# Tuning a nanobody against a bacterial DUF7700 protein

The target is a bacterial DUF7700 domain-containing protein.

Target sequence: MEKQTSSTTKSDPIIIEQAGMRMTVAHRQGVGGTDEGLTFDITTAGSENAGKRILRFDCFYKNPHYHVGPSGGLDAAHKMKEEGVKDSVRWTLTQLKTRFPSMVKEAGYEEIAERIDQQAIADQLTRLEPEILAKY

Starting nanobody, numbered sequentially rather than by an antibody scheme: QVQLQESGGGLVQPGGSLRLSCAASGSISSIFLMGWYRQVPGKERELVATIYGDRPLMFADSARGRFTISRGNAKNTVYLQMNNLKPEDTAVYYCWSFTFGDDSYETWGQGTQVTVSS

The two are predicted to dock like this:
């Protein structure tokens, strides 16, 4: 039973904006030639120089990992398997629902972190979770 | 790089309509999302609507039911149809695009003024 791995026809992206940040959830394929999975990309938003990475969770099948802070190279990646993570997407959702402001602060964006409504983000992600998991 | 050019802004009375246009040029095959933001002086830019391919994805609560977003026959043009305009819709409207890959980029147009006033 082969899965459909040769196309980007999986589902629409999901976008959440709050507190000067944008969270984009989309399936990516062809990563390093053979990897794929959901990316949760959190960037600065709403200003002329927006688009800077705050957090990024690459929930790939082969090499699930995440980044905290601005783009700086691959040595900043945290490998999810080495941290004991088994289900990268569900783990990522748990982090974002429960400790998002603290991760944004760790990323160096303290003023954005102070403006985040954690409960609002958790509620939005809970409503969207069936759709997010369906993209997985 | 992507370049974005807005048009269609102007002065309109409450209850009126406007259609904004955004033409993209340059590396348009790299665009993942397009959409519209607006900005009132002294405030942050806020999302109005986004489109993915031909499908609208998201609308601000204040725009839902009044605004529609669509792509023109040429893939490089996006429209925002704004109906039943209210004074609180007065803002500079920016076309926006997002490239999503190993790195992410945003591109902004220069903005077009929409004024809703009697």
């Amino acid at each position: 039973m082969e899965k459909q791995t040769s196309s980007t026809t999986k589902s629409d992206p999901i976008i959440i904006e709050q507190a000067g940040m944008r969270m984009t959830v989309a399936h990516r394929q062809g990563v390093g030639g053979t990897d794929e999975g959901l990316t949760f990309d959190i960037t600065t938003a709403g200003s002329e120089n927006a688009g800077k990475r705050i957090l990024r969770f690459d929930c790939f099948y082969k090499n699930p990992h995440y980044h905290v802070g601005p783009s700086g190279g691959l040595d900043a990646a945290h490998k999810m398997k080495e941290e004991g993570v088994k289900d990268s997407v569900r783990w990522t959702l748990t982090q974002l629902k429960t400790r998002f402001p603290s991760m944004v602060k760790e990323a160096g964006y303290e003023e954005i972190a102070e403006r985040i409504d954690q409960q609002a983000i958790a509620d939005q992600l809970t409503r969207l979770e069936p759709e997010i998991l369906a993209k997985y | 790089q992507v370049q974005l050019q807005e048009s269609g802004g102007g002065l309109v009375q409450p209850g009126g309509s406007l259609r904004l246009s955004c033409a993209a040029s340059g590396s348009i095959s790299s665009i993942f999302l397009m959409g519209w933001y607006r900005q009132v002086p002294g405030k942050e830019r806020e999302l109005v609507a986004t489109i993915y391919g031909d499908r609208p994805l998201m609308f601000a609560d204040s725009a839902r039911g009044r605004f529609t977003i669509s792509r023109g026959n040429a893939k490089n043009t996006v429209y925002l149809q704004m109906n039943n305009l209210k004074p609180e819709d007065t803002a500079v409207y920016y076309c926006w695009s997002f490239t999503f890959g190993d790195d992410s980029y945003e591109t902004w147009g220069q903005g077009t003024q929409v004024t809703v006033s009697s």

Every structure and outcome here is computed, and none comes from a binding experiment.

## 1. F32V/R55K

The nanobody's Phe32 in CDR1 rests against target Pro13 and Ala26, while its Arg55 in CDR2 forms a salt bridge with target Asp12. This candidate is predicted to bind far worse, so the starting design remains the baseline.

No reliable binding geometry emerges. Valine may be too short to cover the nonpolar patch, or lysine may meet the aspartate less well, but the two effects cannot be separated.

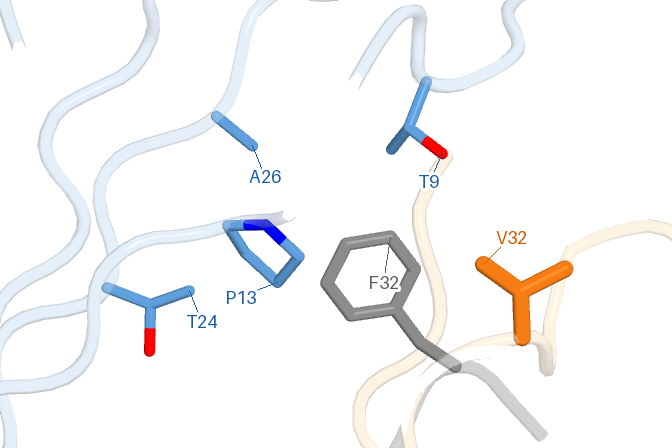
F32V beside target Thr9, Pro13, Thr24 and Ala26, with the old side chain gray, the new one orange and target residues blue. Dashes in these pictures mark polar contacts in a single prediction; the text follows the consensus of the predictions, so the two can differ.

## 2. L33F/Y52R/D102L

Each CDR receives a replacement: Leu33 touches target Ile15, Tyr52 lies against target Asp12 and Pro13, and Asp102 pairs with target Arg28. Predicted affinity is much lower, and the baseline stays.

The nanobody cannot be placed with confidence. Crowding at position 33, loss of the ring at 52 and loss of the charge at 102 are all plausible causes.

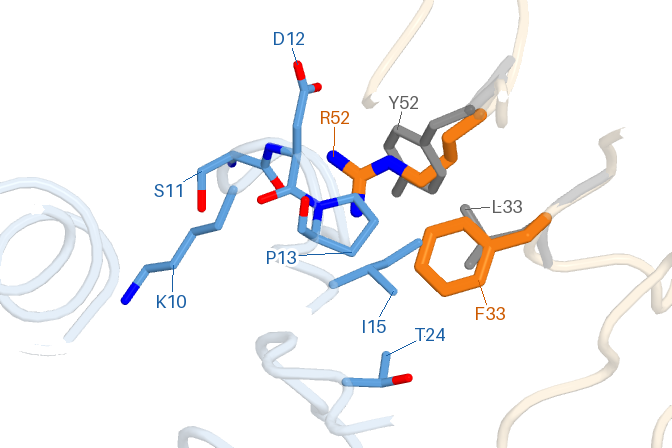
Y52R and L33F overlaid on the baseline pose, near target Asp12, Pro13, Ile15 and Thr24.

## 3. Y52W/F98Q

Binder Tyr52 covers target Asp12 and Pro13, and Phe98 in CDR3 sits on Thr24 in a target strand. The pair is predicted to diminish binding sharply and is dropped.

Again there is no dependable pose. Tryptophan may be too bulky beside the target loop, or flexible glutamine may be a poor substitute for a flat ring on the strand.

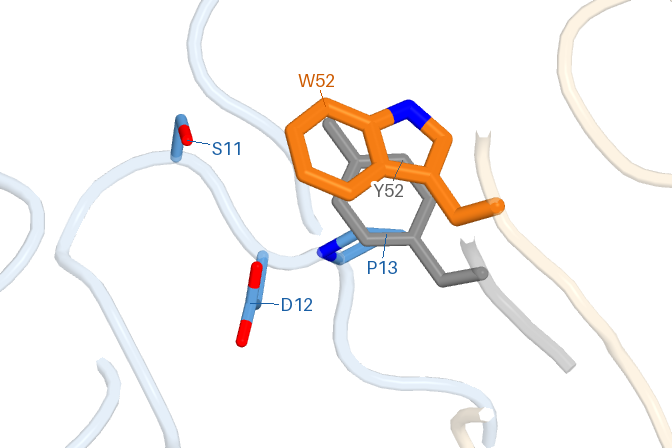
Y52W beside target Ser11, Asp12 and Pro13.

## 4. L57M/M58N

In CDR2, Leu57 contacts target Asp12 and Pro13, and Met58 contacts target Ile15. Predicted affinity is essentially unchanged, so neither replacement is kept.

Met57 holds only target Pro13, and Asn58 merely grazes target Ile15. The lost packing therefore seems to contribute little.

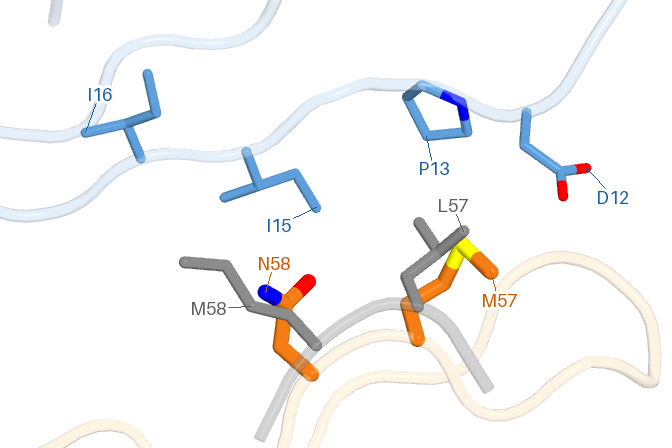
L57M and M58N near target Asp12, Pro13, Ile15 and Ile16.

## 5. D102N

This replacement neutralizes CDR3 Asp102, the salt-bridge partner of target Arg28. The candidate is expected to bind about as well as the baseline, which stays in place.

Asn102 hydrogen-bonds to the same arginine and adds a backbone hydrogen bond to target Arg56. These neutral contacts apparently make up for the charge pair.

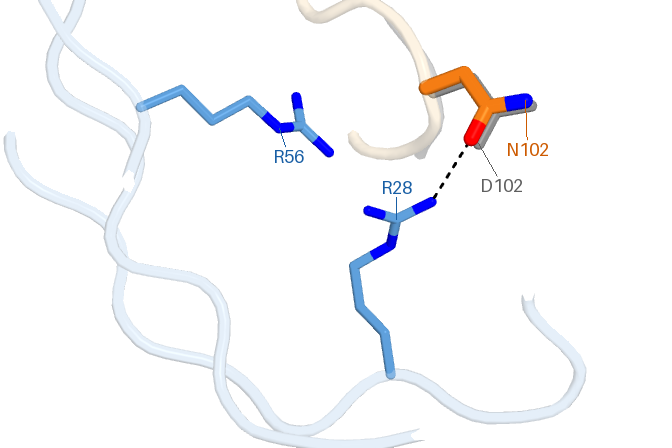
D102N with target Arg28 and Arg56.

## 6. D102P/E106D

Two CDR3 acids change: Asp102 pairs with target Arg28, while Glu106 pairs with target Arg22 and leans on the target loop at Ala50 and Gly51. The result is expected to be a weaker binder and is set aside.

Pro102 loses the salt bridge, though its backbone bonds to target Arg56. Asp106 keeps its own bridge and hydrogen-bonds to the backbone of target Gly51. The nanobody shifts, making new contacts elsewhere but lifting Phe32 off target Pro13 and Ala26. Proline's rigidity may reshape CDR3, although neither replacement is tested alone.

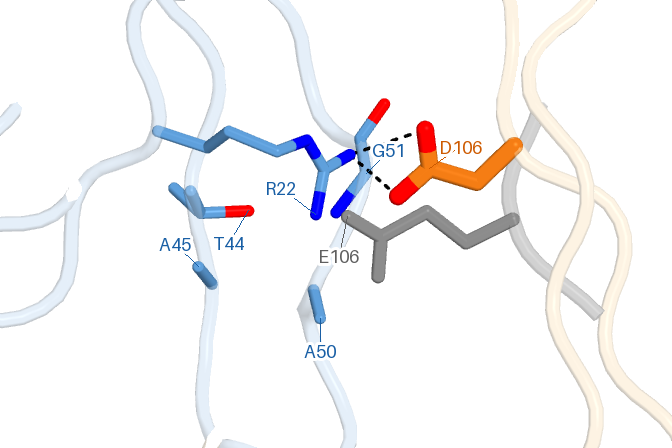
E106D near target Arg22, Ala50 and Gly51.

## 7. Y52F/W96Y/F100K

Binder Tyr52 meets target Asp12 and Pro13. In CDR3, Trp96 lies against target Arg22, and Phe100 spans target Ala26, Arg28, Thr39 and Asp41. This combination is predicted to bind much worse, leaving the baseline intact.

No trustworthy complex is available to explain why. Lysine could be repelled by target Arg28, and the smaller aromatic side chains may also cost something.

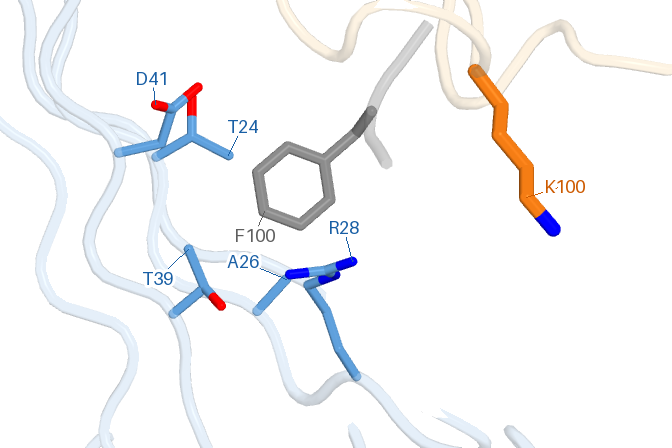
F100K overlaid on the baseline pose, near target Ala26, Arg28, Thr39 and Asp41.

## 8. F100L

Here binder Phe100 changes alone, over the strand surface formed by target Ala26, Arg28, Thr39 and Asp41. The replacement is predicted to boost binding and enters the baseline.

Leu100 packs only against target Asp41 in this model, so the contacts do not explain the gain. A smaller hydrophobic side chain may simply fit with less strain.

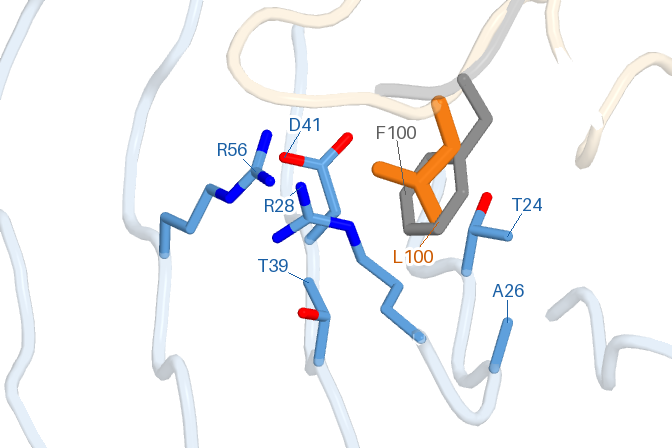
F100L among target Ala26, Arg28, Thr39, Asp41 and Arg56.

## 9. L57I/F98Y

In the new baseline, CDR2 Leu57 touches target Asp12, and CDR3 Phe98 rests on target Thr24. Predicted affinity is higher, and both replacements carry forward.

Ile57 reaches target Asp12, Pro13 and Ile15, while binder Met58 lets go of that isoleucine. Tyr98 keeps the ring contact and adds a hydrogen bond to target Asp41, a natural acceptor for its hydroxyl. The broader packing, the new bond or both could be responsible.

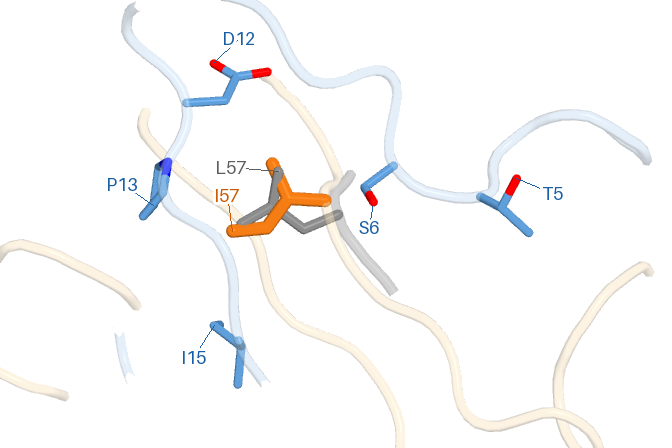
L57I near target Asp12, Pro13 and Ile15.

## 10. R55Y

CDR2 Arg55 both packs against target Asp12 and pairs with its charge. With tyrosine there, the nanobody is expected to be a far weaker binder, so the baseline keeps arginine.

This single replacement leaves no convincing pose. A bulky, rigid ring probably cannot present a polar group to the aspartate in the same way.

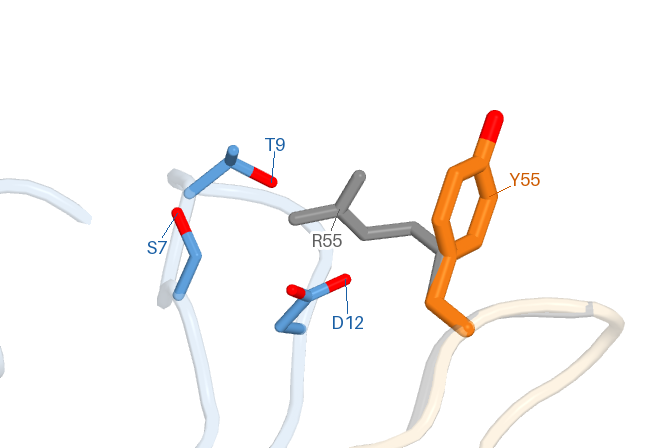
R55Y overlaid on the baseline pose, near target Ser7, Thr9 and Asp12.

## 11. W96Q

Trp96, at the base of CDR3, presses against target Arg22. Glutamine is predicted to diminish binding and is not adopted.

Gln96 hardly reaches the arginine, and CDR2 contacts rearrange, with Arg55 and Ile57 losing their packing on target Asp12. Tryptophan's broad face likely supports the arginine in a way a small amide cannot.

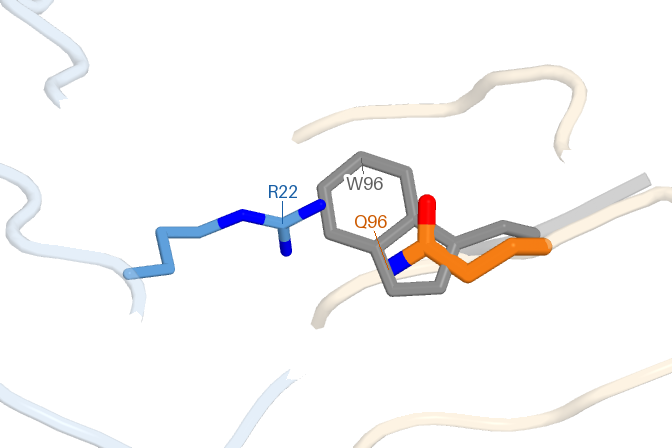
W96Q beside target Arg22.

## 12. G101F/D103K

In CDR3, the backbone of Gly101 hydrogen-bonds to target Arg28 and Arg56, while Asp103 only brushes target Arg53, Arg56 and Ser71. Predicted affinity is lower, and the baseline holds.

Phe101 preserves the backbone bonds and Lys103 settles against target Ser71, so the contacts show no obvious defect. The loop may need glycine's flexibility, or lysine may be unwelcome near the target's arginines.

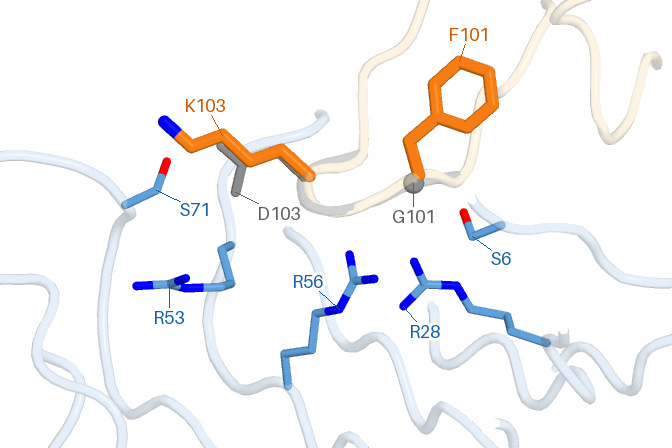
G101F and D103K near target Arg28, Arg53, Arg56 and Ser71.

## 13. T50S/S104A

CDR2 Thr50 contacts target Ile15, and CDR3 Ser104 hydrogen-bonds to target Asp41. Trimmed at both sites, the candidate is predicted to bind worse and goes no further.

Ser50 and Ala104 scarcely touch those partners, and CDR2 packing on target Asp12 also slips. The missing methyl at 50, the missing hydroxyl at 104 or both may account for the decline.

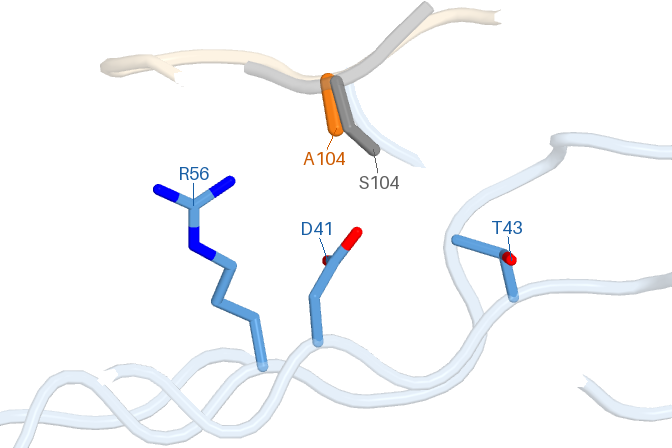
S104A near target Asp41, Thr43 and Arg56.

## 14. I57L/T99V/L100F

Binder Ile57 covers target Asp12, Pro13 and Ile15. In CDR3, Thr99 has no lasting target contact, and Leu100 now meets target Arg28, Thr39 and Asp41. Predicted affinity is far lower, and all three replacements are discarded.

The pose moves. Leu57 retains only target Ile15, while Phe100 spreads onto target Thr24 and Ala26 as well. The loss fits the preference for leucine in candidate 8, but either of the other replacements could contribute. Touching more of the target evidently need not mean fitting it better.

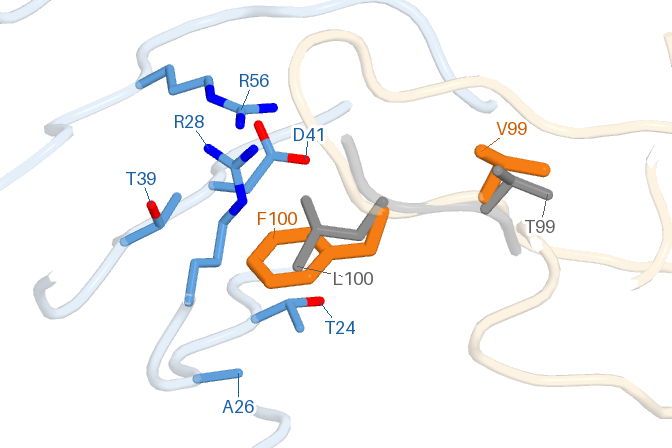
L100F and T99V near target Thr24, Ala26, Arg28, Thr39 and Asp41.

## 15. R55N/D103Q/E106D

CDR2 Arg55 forms a salt bridge with target Asp12. In CDR3, Asp103 skims target Arg53, Arg56 and Ser71, and Glu106 pairs with target Arg22 while touching target Gly51. This candidate is expected to be a stronger binder and becomes the baseline.

Asn55 hydrogen-bonds to target Asp12, suggesting that a compact neutral donor can serve there. Gln103 stays peripheral, Asp106 keeps both of glutamate's contacts, and the nanobody's framework Arg45 gains a salt bridge with target Glu48. No single replacement can take the credit, but the presence of Asp106 here makes proline the likelier problem in candidate 6.

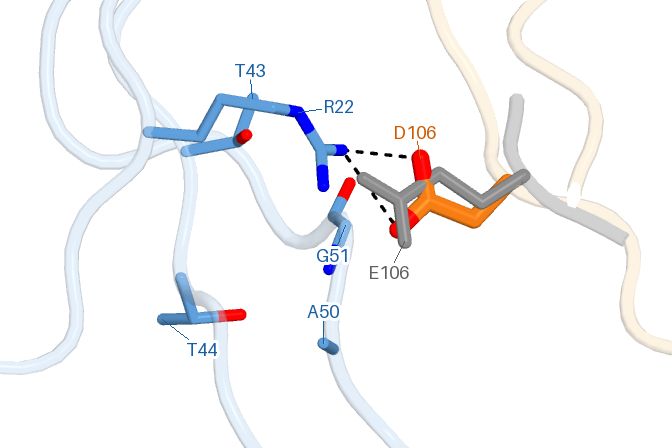
E106D near target Arg22, Thr43, Ala50 and Gly51.

## What this target wants from a binder

Candidate 15 is the best design overall. It carries R55N/L57I/F98Y/F100L/D103Q/E106D and is predicted to bind far better than the start, with a confidently modelled interface.

Final sequence: QVQLQESGGGLVQPGGSLRLSCAASGSISSIFLMGWYRQVPGKERELVATIYGDNPIMFADSARGRFTISRGNAKNTVYLQMNNLKPEDTAVYYCWSYTLGDQSYDTWGQGTQVTVSS

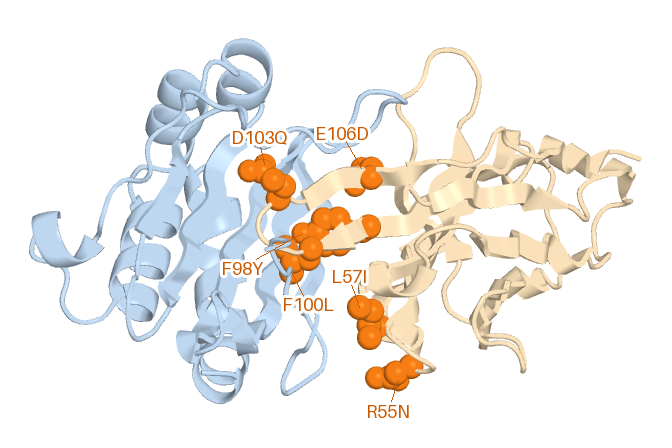
The final complex, with the target pale blue, the binder pale orange and side chains that differ from the start as orange spheres.

Around target Asp12, Pro13 and Ile15, the predictions favor aromatic and branched side chains, supplied by binder Phe32, Leu33, Thr50, Tyr52 and Ile57. Position 55 suits a donor to the aspartate, such as asparagine or arginine.

Across the target's strands, they favor tryptophan at binder position 96 and an acid at 106, both facing target Arg22. Binder Tyr98 and Ser104 offer hydroxyls to target Asp41, with a modestly sized Leu100 alongside. The Gly101 backbone and an aspartate or asparagine at 102 engage target Arg28 and Arg56. The framework adds polar contacts, from Tyr37 to target Glu17 and Arg22, Glu44 to target Arg115, and Arg45 to target Gly46 and Glu48.

The clearest things to avoid, judging by single-replacement predictions, are tyrosine at binder position 55, glutamine at 96 and phenylalanine in place of leucine at 100. Grouped replacements argue less directly against removing the rings at 32, 52 or 98, trimming 50 and 104, placing proline at 102, or combining bulk at 101 with positive charge at 103.